The starting design was an antibody Fv directed at the exodeoxyribonuclease 7 small subunit from an unclassified Gemmatimonadota bacterium.

Target sequence: MAEFSKQLERLEAIVRTLEAEDLDLDEALKLFEEGVERLRVAREQLAQAELKVKKVLEIETPTSSSPPPPPAPPGDR

Starting design: VH: EVQLQESGPGLVKPSQSLSLTCTVTGYSISGRRFWNWLRQLPGNKLEWMGYIDSSDRTEYNPSLKRRISITRDTSKNQFFLQLNSVTTEDTATYYCARIKSGTTGTFDYWGQGTSVTVSS VL: DIQMTQTTSSLSASLGDRVTISCRASQDIEKYLNWYQQKPDGTVKLLIYYASKLESGVPSRFSGSGSGTDYSLTISNLDQDDIATYFCQQGFTIPATFGGGTKLEIK

Predicted starting complex, target first:
């Protein structure tokens, strides 16, 4: 998750530069190419987080288990 | 040659607002650039405060977000800093600066700086 | 926020010497590292950007290097005009953040 936040923060800086500056083609292409790579990495990080959530859900809903886990999720304070 | 020059009062009382002007010569602030305010606090602590772009969009340092406003007047080729509710911790040298084209945060031109003291 | 650290706050050297000023980032900033010279009168000038690129009009005796979290500025053949405080700064993410500066004195 820290790596995901890093990619998004860097992407934000890149996008603001691309939107606001009058860049020549070489400058724009360099930033765009970096942005595409940042997006690819961010999507990969999201996919790994989704897989971890699936594994947690499979543990909490076993195929042969009779009771579901108690519903007391943390997070609402 | 691009030149930036800060101006404004050197002394501001606590709880009041600090207002500074950056005058730009040699380049139109209507051009597609980022126009920044920075400050140097005691102990060589340089801090980026925020910018305004050619579409009047602003970004502010989260540490200042509720107190800072950056605006511009393209007819005078000037942009402005307003920092509200100042305390003695806002005593600093204030700089305006421009971001270098094609970079995400490189400051290629700086003003000479203006000293501001916040004191009763 | 990315913290920038210059552990050496002051440095003393002789005319003609070669000195190296170090800078460390709290995370990988991928060479988005700039160096600035602040003269005693408070004026600030960009020296190096993207870790190693020399800004136009800056003497070639200034050079920068580094990657990842560790960066350095080297000043060769020190001149009286090099009396200044040198700051590193990351331009990788918003907000831009600066090191605490290294004051260079010529003895």
């Amino acid at each position: 998750m820290a790596e995901f936040s890093k990619q998004l923060e860097r992407l934000e800086a890149i996008v603001r530069t691309l939107e606001a500056e009058d860049l020549d083609l070489d400058e724009a292409l360099k930033l765009f190419e970096e942005g595409v790579e940042r997006l690819r990495v961010a999507r990969e990080q999201l996919a790994q987080a989704e897989l971890k959530v699936k594994k947690v859900l499979e543990i909490e809903t076993p195929t042969s288990s009779s009771p579901p886990p108690p519903p007391a999720p943390p997070g609402d304070r | 040659e691009v030149q930036l020059q800060e101006s404004g009062p050197g002394l501001v009382k606590p709880s009041q607002s600090l207002s500074l002007t950056c005058t730009v010569t040699g380049y139109s602030i209507s051009g597609r650039r980022f126009w920044n305010w920075l400050r140097q606090l005691p102990g060589n602590k340089l801090e980026w405060m925020g910018y305004i772009d050619s579409s009047d969009r602003t970004e502010y340092n989260p540490s200042l977000k509720r107190r800072i406003s950056i605006t511009r007047d393209t007819s005078k080729n000037q942009f402005f800093l307003q920092l509200n509710s100042v305390t003695t911790e806002d005593t600093a040298t204030y700089y305006c600066a421009r971001i270098k084209s094609g970079t995400t945060g490189t400051f290629d031109y700086w003003g000479q700086g203006t000293s501001v003291t916040v004191s009763s | 926020d990315i913290q920038m650290t210059q552990t050496t706050s002051s440095l003393s050297a002789s005319l003609g010497d070669r000195v190296t000023i170090s800078c460390r980032a709290s995370q990988d900033i991928e060479k988005y590292l700039n160096w600035y010279q602040q003269k005693p009168d408070g004026t600030v000038k960009l020296l190096i950007y993207y870790a190693s690129k020399l800004e136009s009009g800056v003497p070639s005796r200034f050079s920068g290097s580094g990657s990842g979290t560790d960066y350095s500025l080297t000043i060769s053949n020190l001149d009286q005009d090099d009396i200044a405080t040198y700051f590193c700064q990351q331009g990788f993410t918003i907000p831009a953040t600066f090191g605490g500066g290294t004051k260079l004195e010529i003895k």

All structures and outcomes here were computed, and none was checked by experiment. Residues are numbered sequentially along each chain, without an antibody numbering scheme, and binder residues are marked VH or VL.

The Fv sat across two target helices and the loop joining them. VH covered the end of the first helix and the loop, with VH R32 and F34 lying against target residues between R16 and D22, and VH R57 and E59 forming salt bridges with target E19 and R16. VL covered the stretch around target K6 and R10, along with E34 and R38 on the second helix. Target R10 was a meeting point, hydrogen bonded by VH T104, VL Y32 and the backbone of VL G91 and F92.

## Design 1: VH R32M

With VH R32M in CDR-H1, the design was predicted to bind about as well as the start. The arginine had rested against target A20, E21 and D22 and donated a hydrogen bond to the backbone of E19. Methionine kept the packing without the bond, while VL T93 gained contact with target R10. A long, flexible side chain seemed to be enough here, even uncharged. The starting design remained the running best.

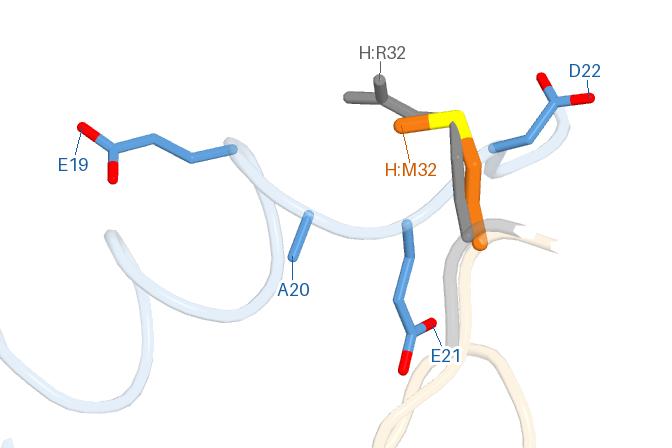
VH R32M beside target E19, A20, E21 and D22, with the old side chain in gray, the new one in orange and target residues in blue. Dashes in these pictures mark polar contacts in a single prediction; a bond that most other predictions lack is treated as absent in the text.

## Design 2: VH T104P

The CDR-H3 substitution VH T104P was predicted to bind better than the start. Threonine had hydrogen bonded to target R10 and packed against R10 and A13. Proline gave up R10 and lay against A13 and T17 instead. Its nonpolar ring may suit these small helix residues, and it may also stiffen the CDR, while R10 still had its VL partners.

Elsewhere, VL E30 no longer sat near the like charge of target E34, although VH R57 came near target R16 and VL I94 lost contact with A13. This design became the running best.

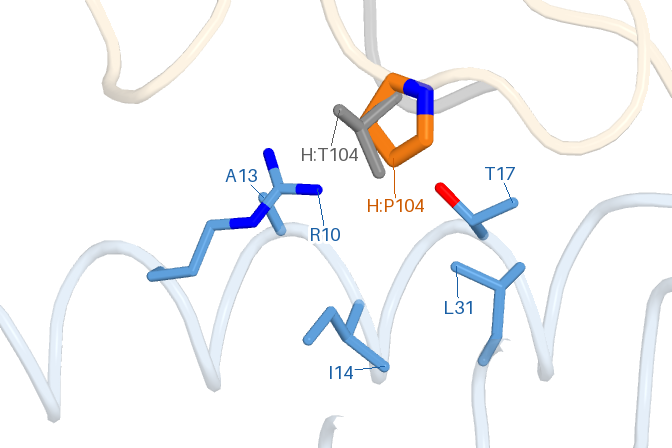
VH T104P with target R10, A13, I14, T17 and L31.

## Design 3: VH S101R

Predicted binding was essentially unchanged by VH S101R in CDR-H3. Serine had made a hydrogen bond to target E27. Arginine formed a salt bridge with that glutamate, packed against it and L23, and reached the backbone of D22. A positive charge looks well matched to this acidic patch, but the cost of stripping water from charged groups and ordering a long side chain may have cancelled the gain. The substitution was not kept.

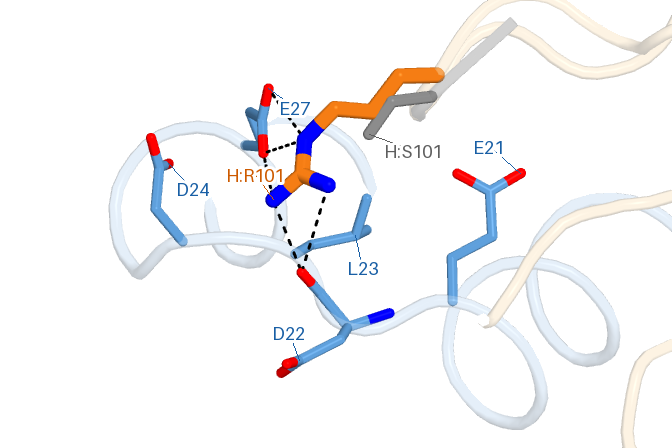
VH S101R with target E21, D22, L23, D24 and E27.

## Design 4: VH E59W + VL Y32N

Combining VH E59W in CDR-H2 with VL Y32N in CDR-L1 gave a design predicted to bind about the same as the running best. Tryptophan replaced the glutamate's salt bridge to target R16 with packing across E12 and R16. The smaller VL N32 still hydrogen bonded to target R10, but lost the tyrosine's packing there and its bond to E34. VH P104 and VL I94 gained contact with target L31 and A13, respectively. Both substitutions could have been neutral, or one could have offset the other. Neither was carried forward.

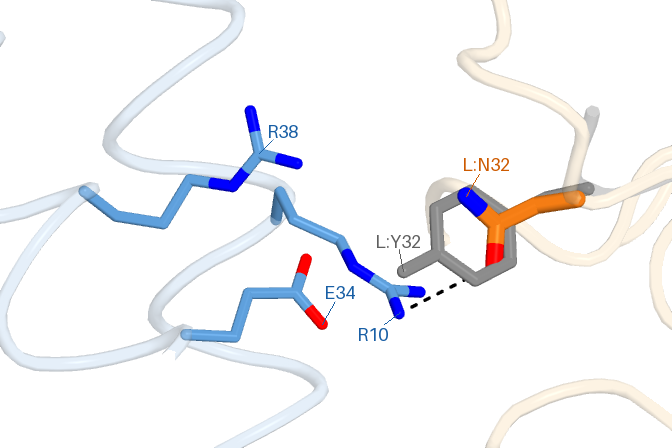
VL Y32N with target R10, E34 and R38.

## Design 5: VL P95L

The design carrying VL P95L in CDR-L3 was predicted to bind better. Neither proline nor leucine made a lasting contact with the target, so direct contacts did not explain the result. Next door, however, VL I94 now packed against target E12 and A13, and VH P104 reached L31. Removing the proline may have let CDR-L3 settle more closely on the first helix. This became the running best, carrying VH T104P + VL P95L.

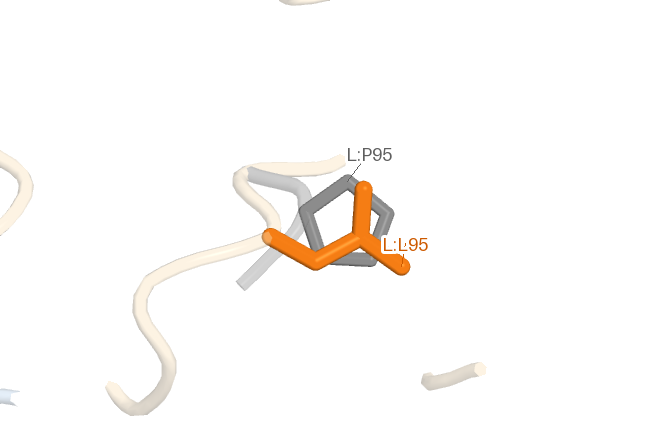
VL P95L, with no target residue near enough to be drawn.

## Design 6: VL D28L

In CDR-L1, VL D28L was predicted to bind worse than the running best. The aspartate had hydrogen bonded to target K6 through its backbone, whereas leucine only grazed the lysine. Although a backbone bond does not need a particular side chain, aspartate may have helped position the CDR, and its negative charge complemented K6 in a way leucine could not. VL D28 was retained.

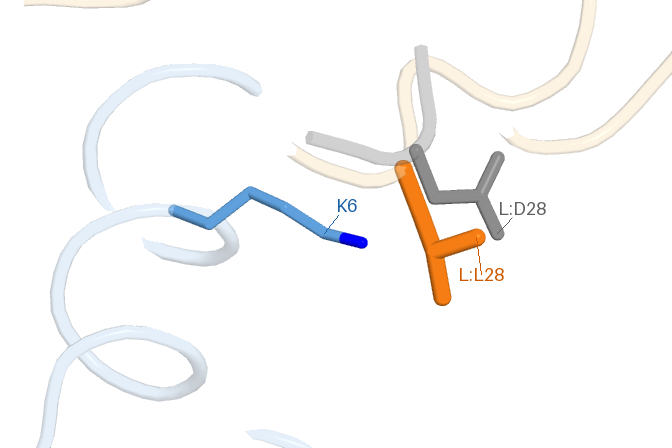
VL D28L with target K6.

## Design 7: VH R32K

VH R32K made no appreciable difference to predicted binding. Like methionine before it, lysine preserved the packing against target A20, E21 and D22 and lost the hydrogen bond to the E19 backbone. With or without a positive charge the outcome was the same, suggesting that neither the charge nor that bond contributed much. The running best kept its arginine.

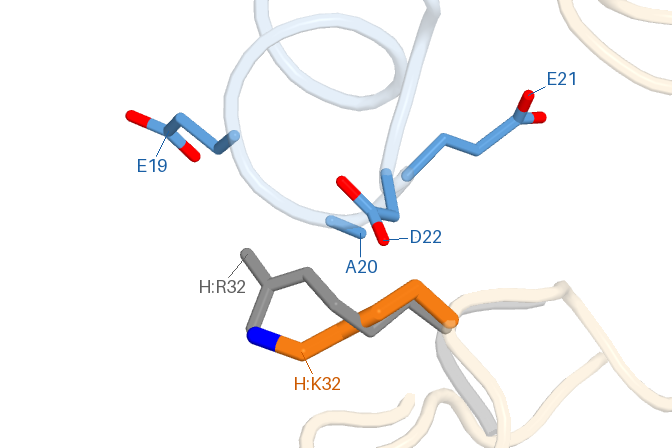
VH R32K with target E19, A20, E21 and D22.

## Design 8: VH I99L + VL D28Y

The pair VH I99L + VL D28Y was predicted to bind worse. In CDR-H3, VH I99 had only brushed target E21, and leucine made no consistent contact. At VL 28, tyrosine lost the backbone hydrogen bond to target K6 and hardly met the lysine. The resemblance to design 6 made the loss of aspartate a plausible cause, though an effect of VH I99L could not be excluded. Both were dropped.

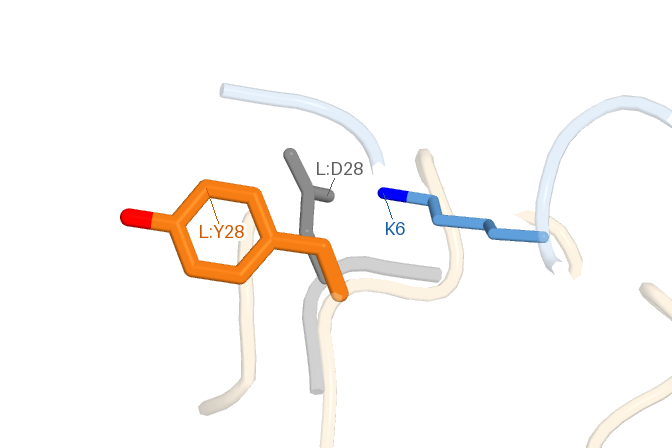
VL D28Y with target K6.

## Design 9: VL F92N

With VL F92N in CDR-L3, the design was predicted to bind far worse. The phenylalanine ring had packed against target K6, R10 and R38. Asparagine kept the backbone hydrogen bond to R10 but none of that packing. Lysine and arginine have long aliphatic stems, and their charged ends can interact favorably with an aromatic face, so a small amide was probably a poor replacement in this basic cluster. The phenylalanine stayed.

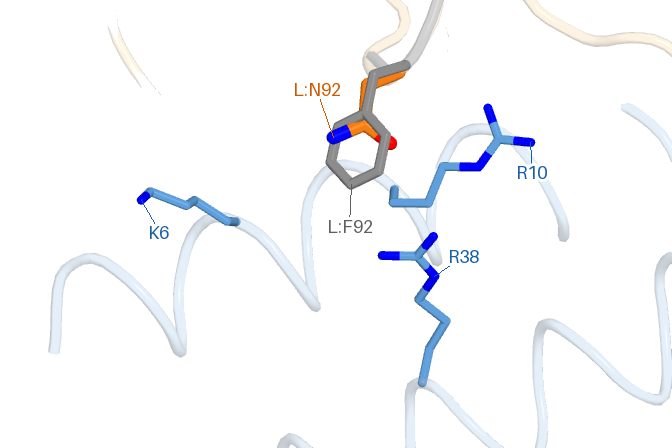
VL F92N with target K6, R10 and R38.

## Design 10: VH F34Y

The CDR-H1 substitution VH F34Y was predicted to bind much worse than the running best. Phenylalanine had sat against target R16, T17, A20 and E21. Tyrosine added hydrogen bonds to the backbone of R16 and T17 but lost contact with E21, and VH R32 lost its bond to E19, which had seemed dispensable earlier. The hydroxyl may have crowded the helix end or been costly to bury, outweighing the new bonds. It was not adopted.

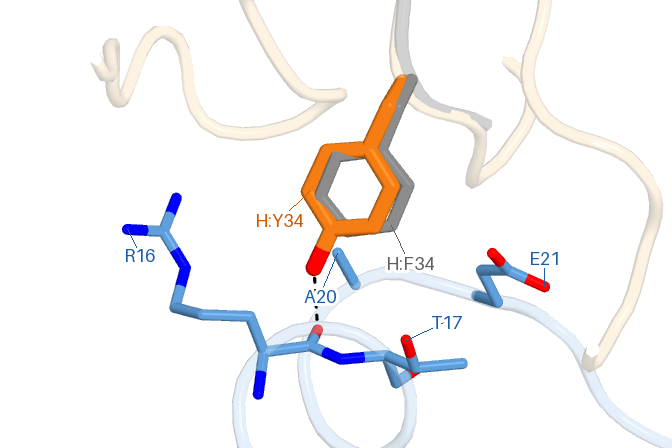
VH F34Y with target R16, T17, A20 and E21.

## Design 11: VH S101L + VL T93I

Together, VH S101L + VL T93I were predicted to bind better. In the running best, VH S101 had only skimmed target E21, L23 and E27. Leucine packed against all of them, offering a nonpolar partner to L23 and the glutamate stems. In CDR-L3, isoleucine lay against target E9 just as threonine had, and VH P104 lost contact with A13.

The clearer contact gain was at VH 101, but neither substitution was tried alone, so the credit belonged to the pair. Both joined VH T104P + VL P95L in the new running best.

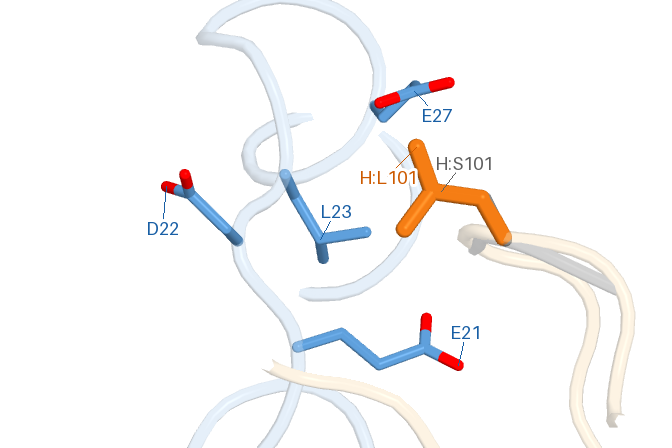
VH S101L with target E21, D22, L23 and E27.

## Design 12: VH R32Y + VH P104G

For VH R32Y + VH P104G, the prediction was far worse binding. Tyrosine still packed against target E21 and D22 but lost A20 and the bond to E19. Glycine gave up the proline's packing on target T17 and L31, keeping only a faint contact with T17. The changes extended to VL, where G91 lost its backbone bond to target R10 and E30 stopped packing on K6. Removing the proline may have left a gap and loosened CDR-H3, but the tyrosine could also have contributed. Neither substitution was kept.

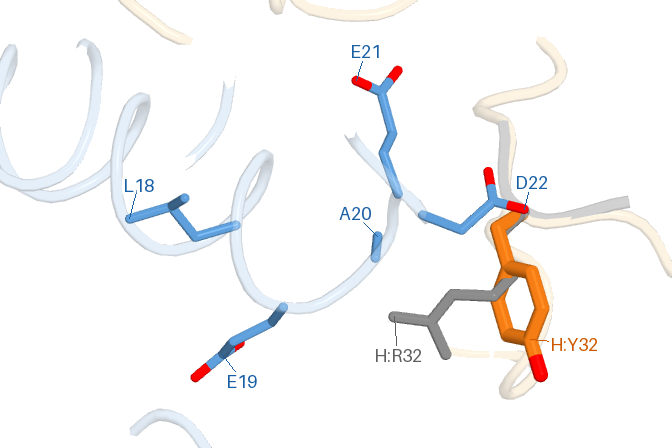
VH R32Y with target L18, E19, A20, E21 and D22.

## Design 13: VH R57K + VH L101F

The design with VH R57K in CDR-H2 and VH L101F was predicted to bind far worse. Lysine preserved the salt bridge to target E19 but also lay against R16, bringing positive charges together. Phenylalanine kept the leucine's contacts and added target D22. VH R32 gained a salt bridge to D22, while VL E30 lost its packing on target K6. Charge repulsion or an oversized ring against the loop might have been responsible, but the contacts did not readily explain so large a drop. The running best was unchanged.

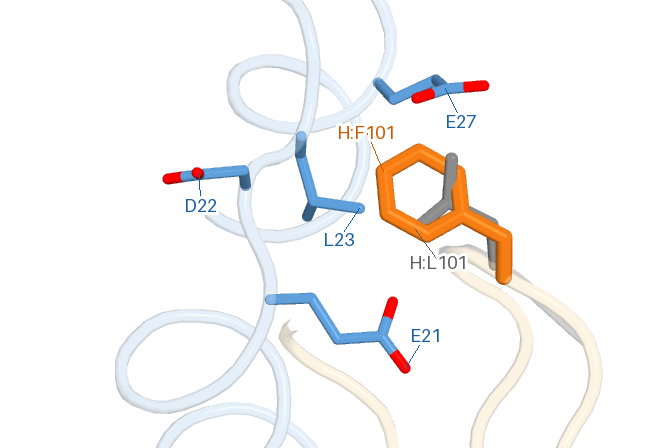
VH L101F with target E21, D22, L23 and E27.

## Design 14: VH F34L

VH F34L was predicted to bind about as well as the running best. Leucine kept only target A20 from the phenylalanine's contacts. VL I94 picked up target R16, and VH R57 exchanged its salt bridge with E19 for a bond to that residue's backbone. Set beside design 10, this suggested that the site tolerated a smaller nonpolar group more readily than a longer one with a polar tip. VH F34 was retained.

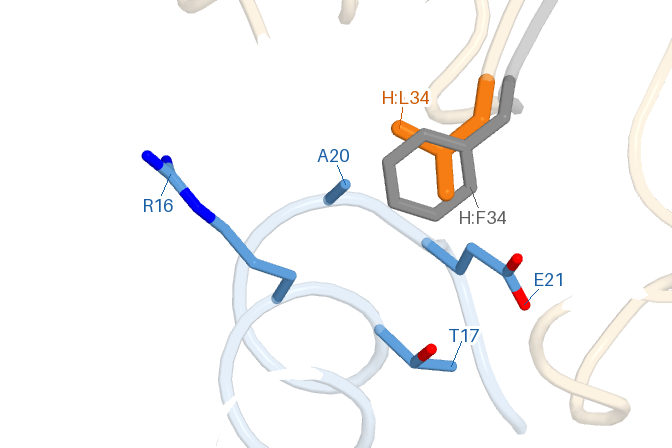
VH F34L with target R16, T17, A20 and E21.

## Design 15: VH G102N

In CDR-H3, VH G102N left predicted binding about level. Glycine had hydrogen bonded to target E21 through its backbone. Asparagine kept that bond, added others to E21 and the backbone of D22 and D24, and packed against L23 and E27. Its neighbor VH L101 shifted from target L23 to D22. The new bonds may merely have replaced bonds to water, or been offset by the displaced leucine. The glycine stayed.

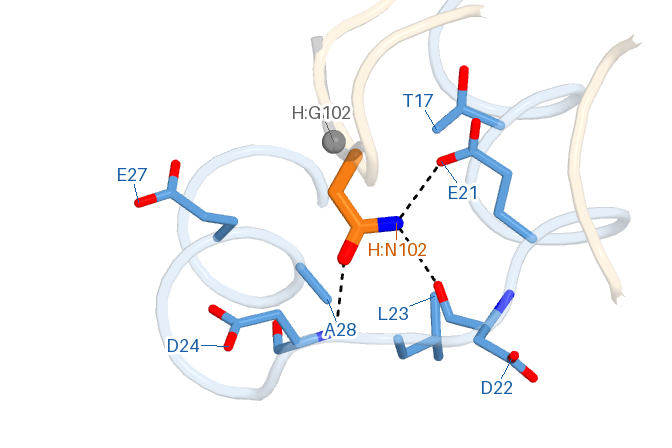
VH G102N with target T17, E21, D22, L23, D24, E27 and A28.

## Design 16: VH K100P

With VH K100P in CDR-H3, the design was predicted to bind far worse. Lysine had made only marginal contact with target E21, yet the proline variant could not be placed reliably on the target, so its contacts could not be interpreted. Proline restricts the backbone and removes an amide hydrogen, which may have distorted the stretch presenting VH L101, G102 and P104. It was not carried forward.

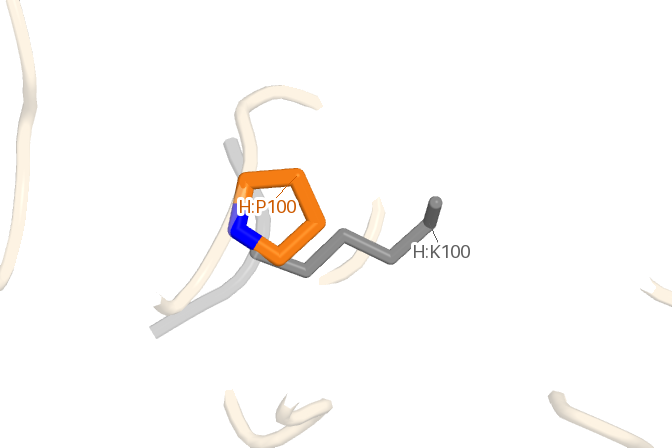
VH K100P, with no target residue near enough to be drawn.

## Design 17: VH R33N + VH L101T

VH R33N + VH L101T was predicted to bind worse than the running best. In CDR-H1, arginine had lightly touched target A20 and E21, and asparagine just reached A20. At VH 101, the shorter threonine reduced the leucine's packing to glancing contacts with target E21, D22, L23 and E27. VH R57 also came near the like charge of target R16. Lost packing was a reasonable explanation, though the two substitutions could not be separated. Both were dropped.

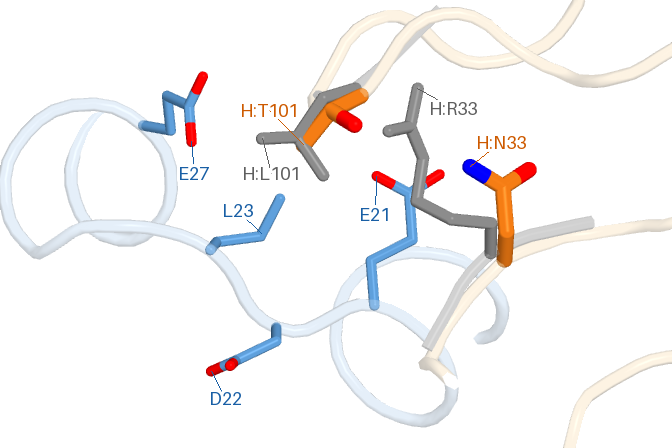
VH L101T and VH R33N with target E21, D22, L23 and E27.

## The final design

The best overall was design 11, carrying VH S101L + VH T104P + VL T93I + VL P95L. It was predicted to bind far better than the start, with moderate confidence in the modelled interface.

Final design: VH: EVQLQESGPGLVKPSQSLSLTCTVTGYSISGRRFWNWLRQLPGNKLEWMGYIDSSDRTEYNPSLKRRISITRDTSKNQFFLQLNSVTTEDTATYYCARIKLGTPGTFDYWGQGTSVTVSS VL: DIQMTQTTSSLSASLGDRVTISCRASQDIEKYLNWYQQKPDGTVKLLIYYASKLESGVPSRFSGSGSGTDYSLTISNLDQDDIATYFCQQGFIILATFGGGTKLEIK

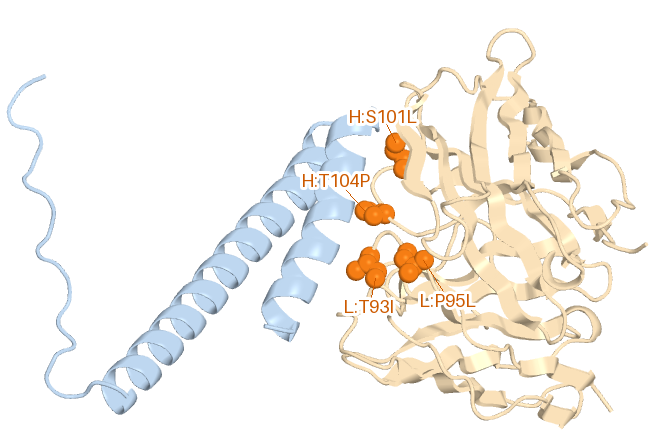
The whole final complex, with the target in pale blue, the binder in pale orange and side chains that differ from the start as orange spheres.

## What this target wants

The predictions favored well-fitted nonpolar packing on this highly charged surface. On the VL side, they favored the aromatic F92 against target K6, R10 and R38, and the acidic D28, which joined VL E30 in salt bridging to K6 in the final model. Leucine at VL 95 helped, apparently by letting VL I94 meet the first helix.

On the VH side, they favored proline at 104 against target T17 and L31, and a hydroxyl-free phenylalanine or leucine at 34 beside target A20. Leucine at VH 101 against target E21, L23 and E27 was favored in combination with VL I93. VH 32 accepted long, flexible side chains, charged or not.

The substitutions to avoid, by these predictions, were a small polar residue at VL 92, tyrosine at VH 34, proline at VH 100 and loss of the aspartate at VL 28. Glycine at VH 104 and phenylalanine or threonine at VH 101 were suspect, though seen only in pairs. Extra hydrogen bonds or salt bridges to the acidic loop region brought no predicted gain on their own.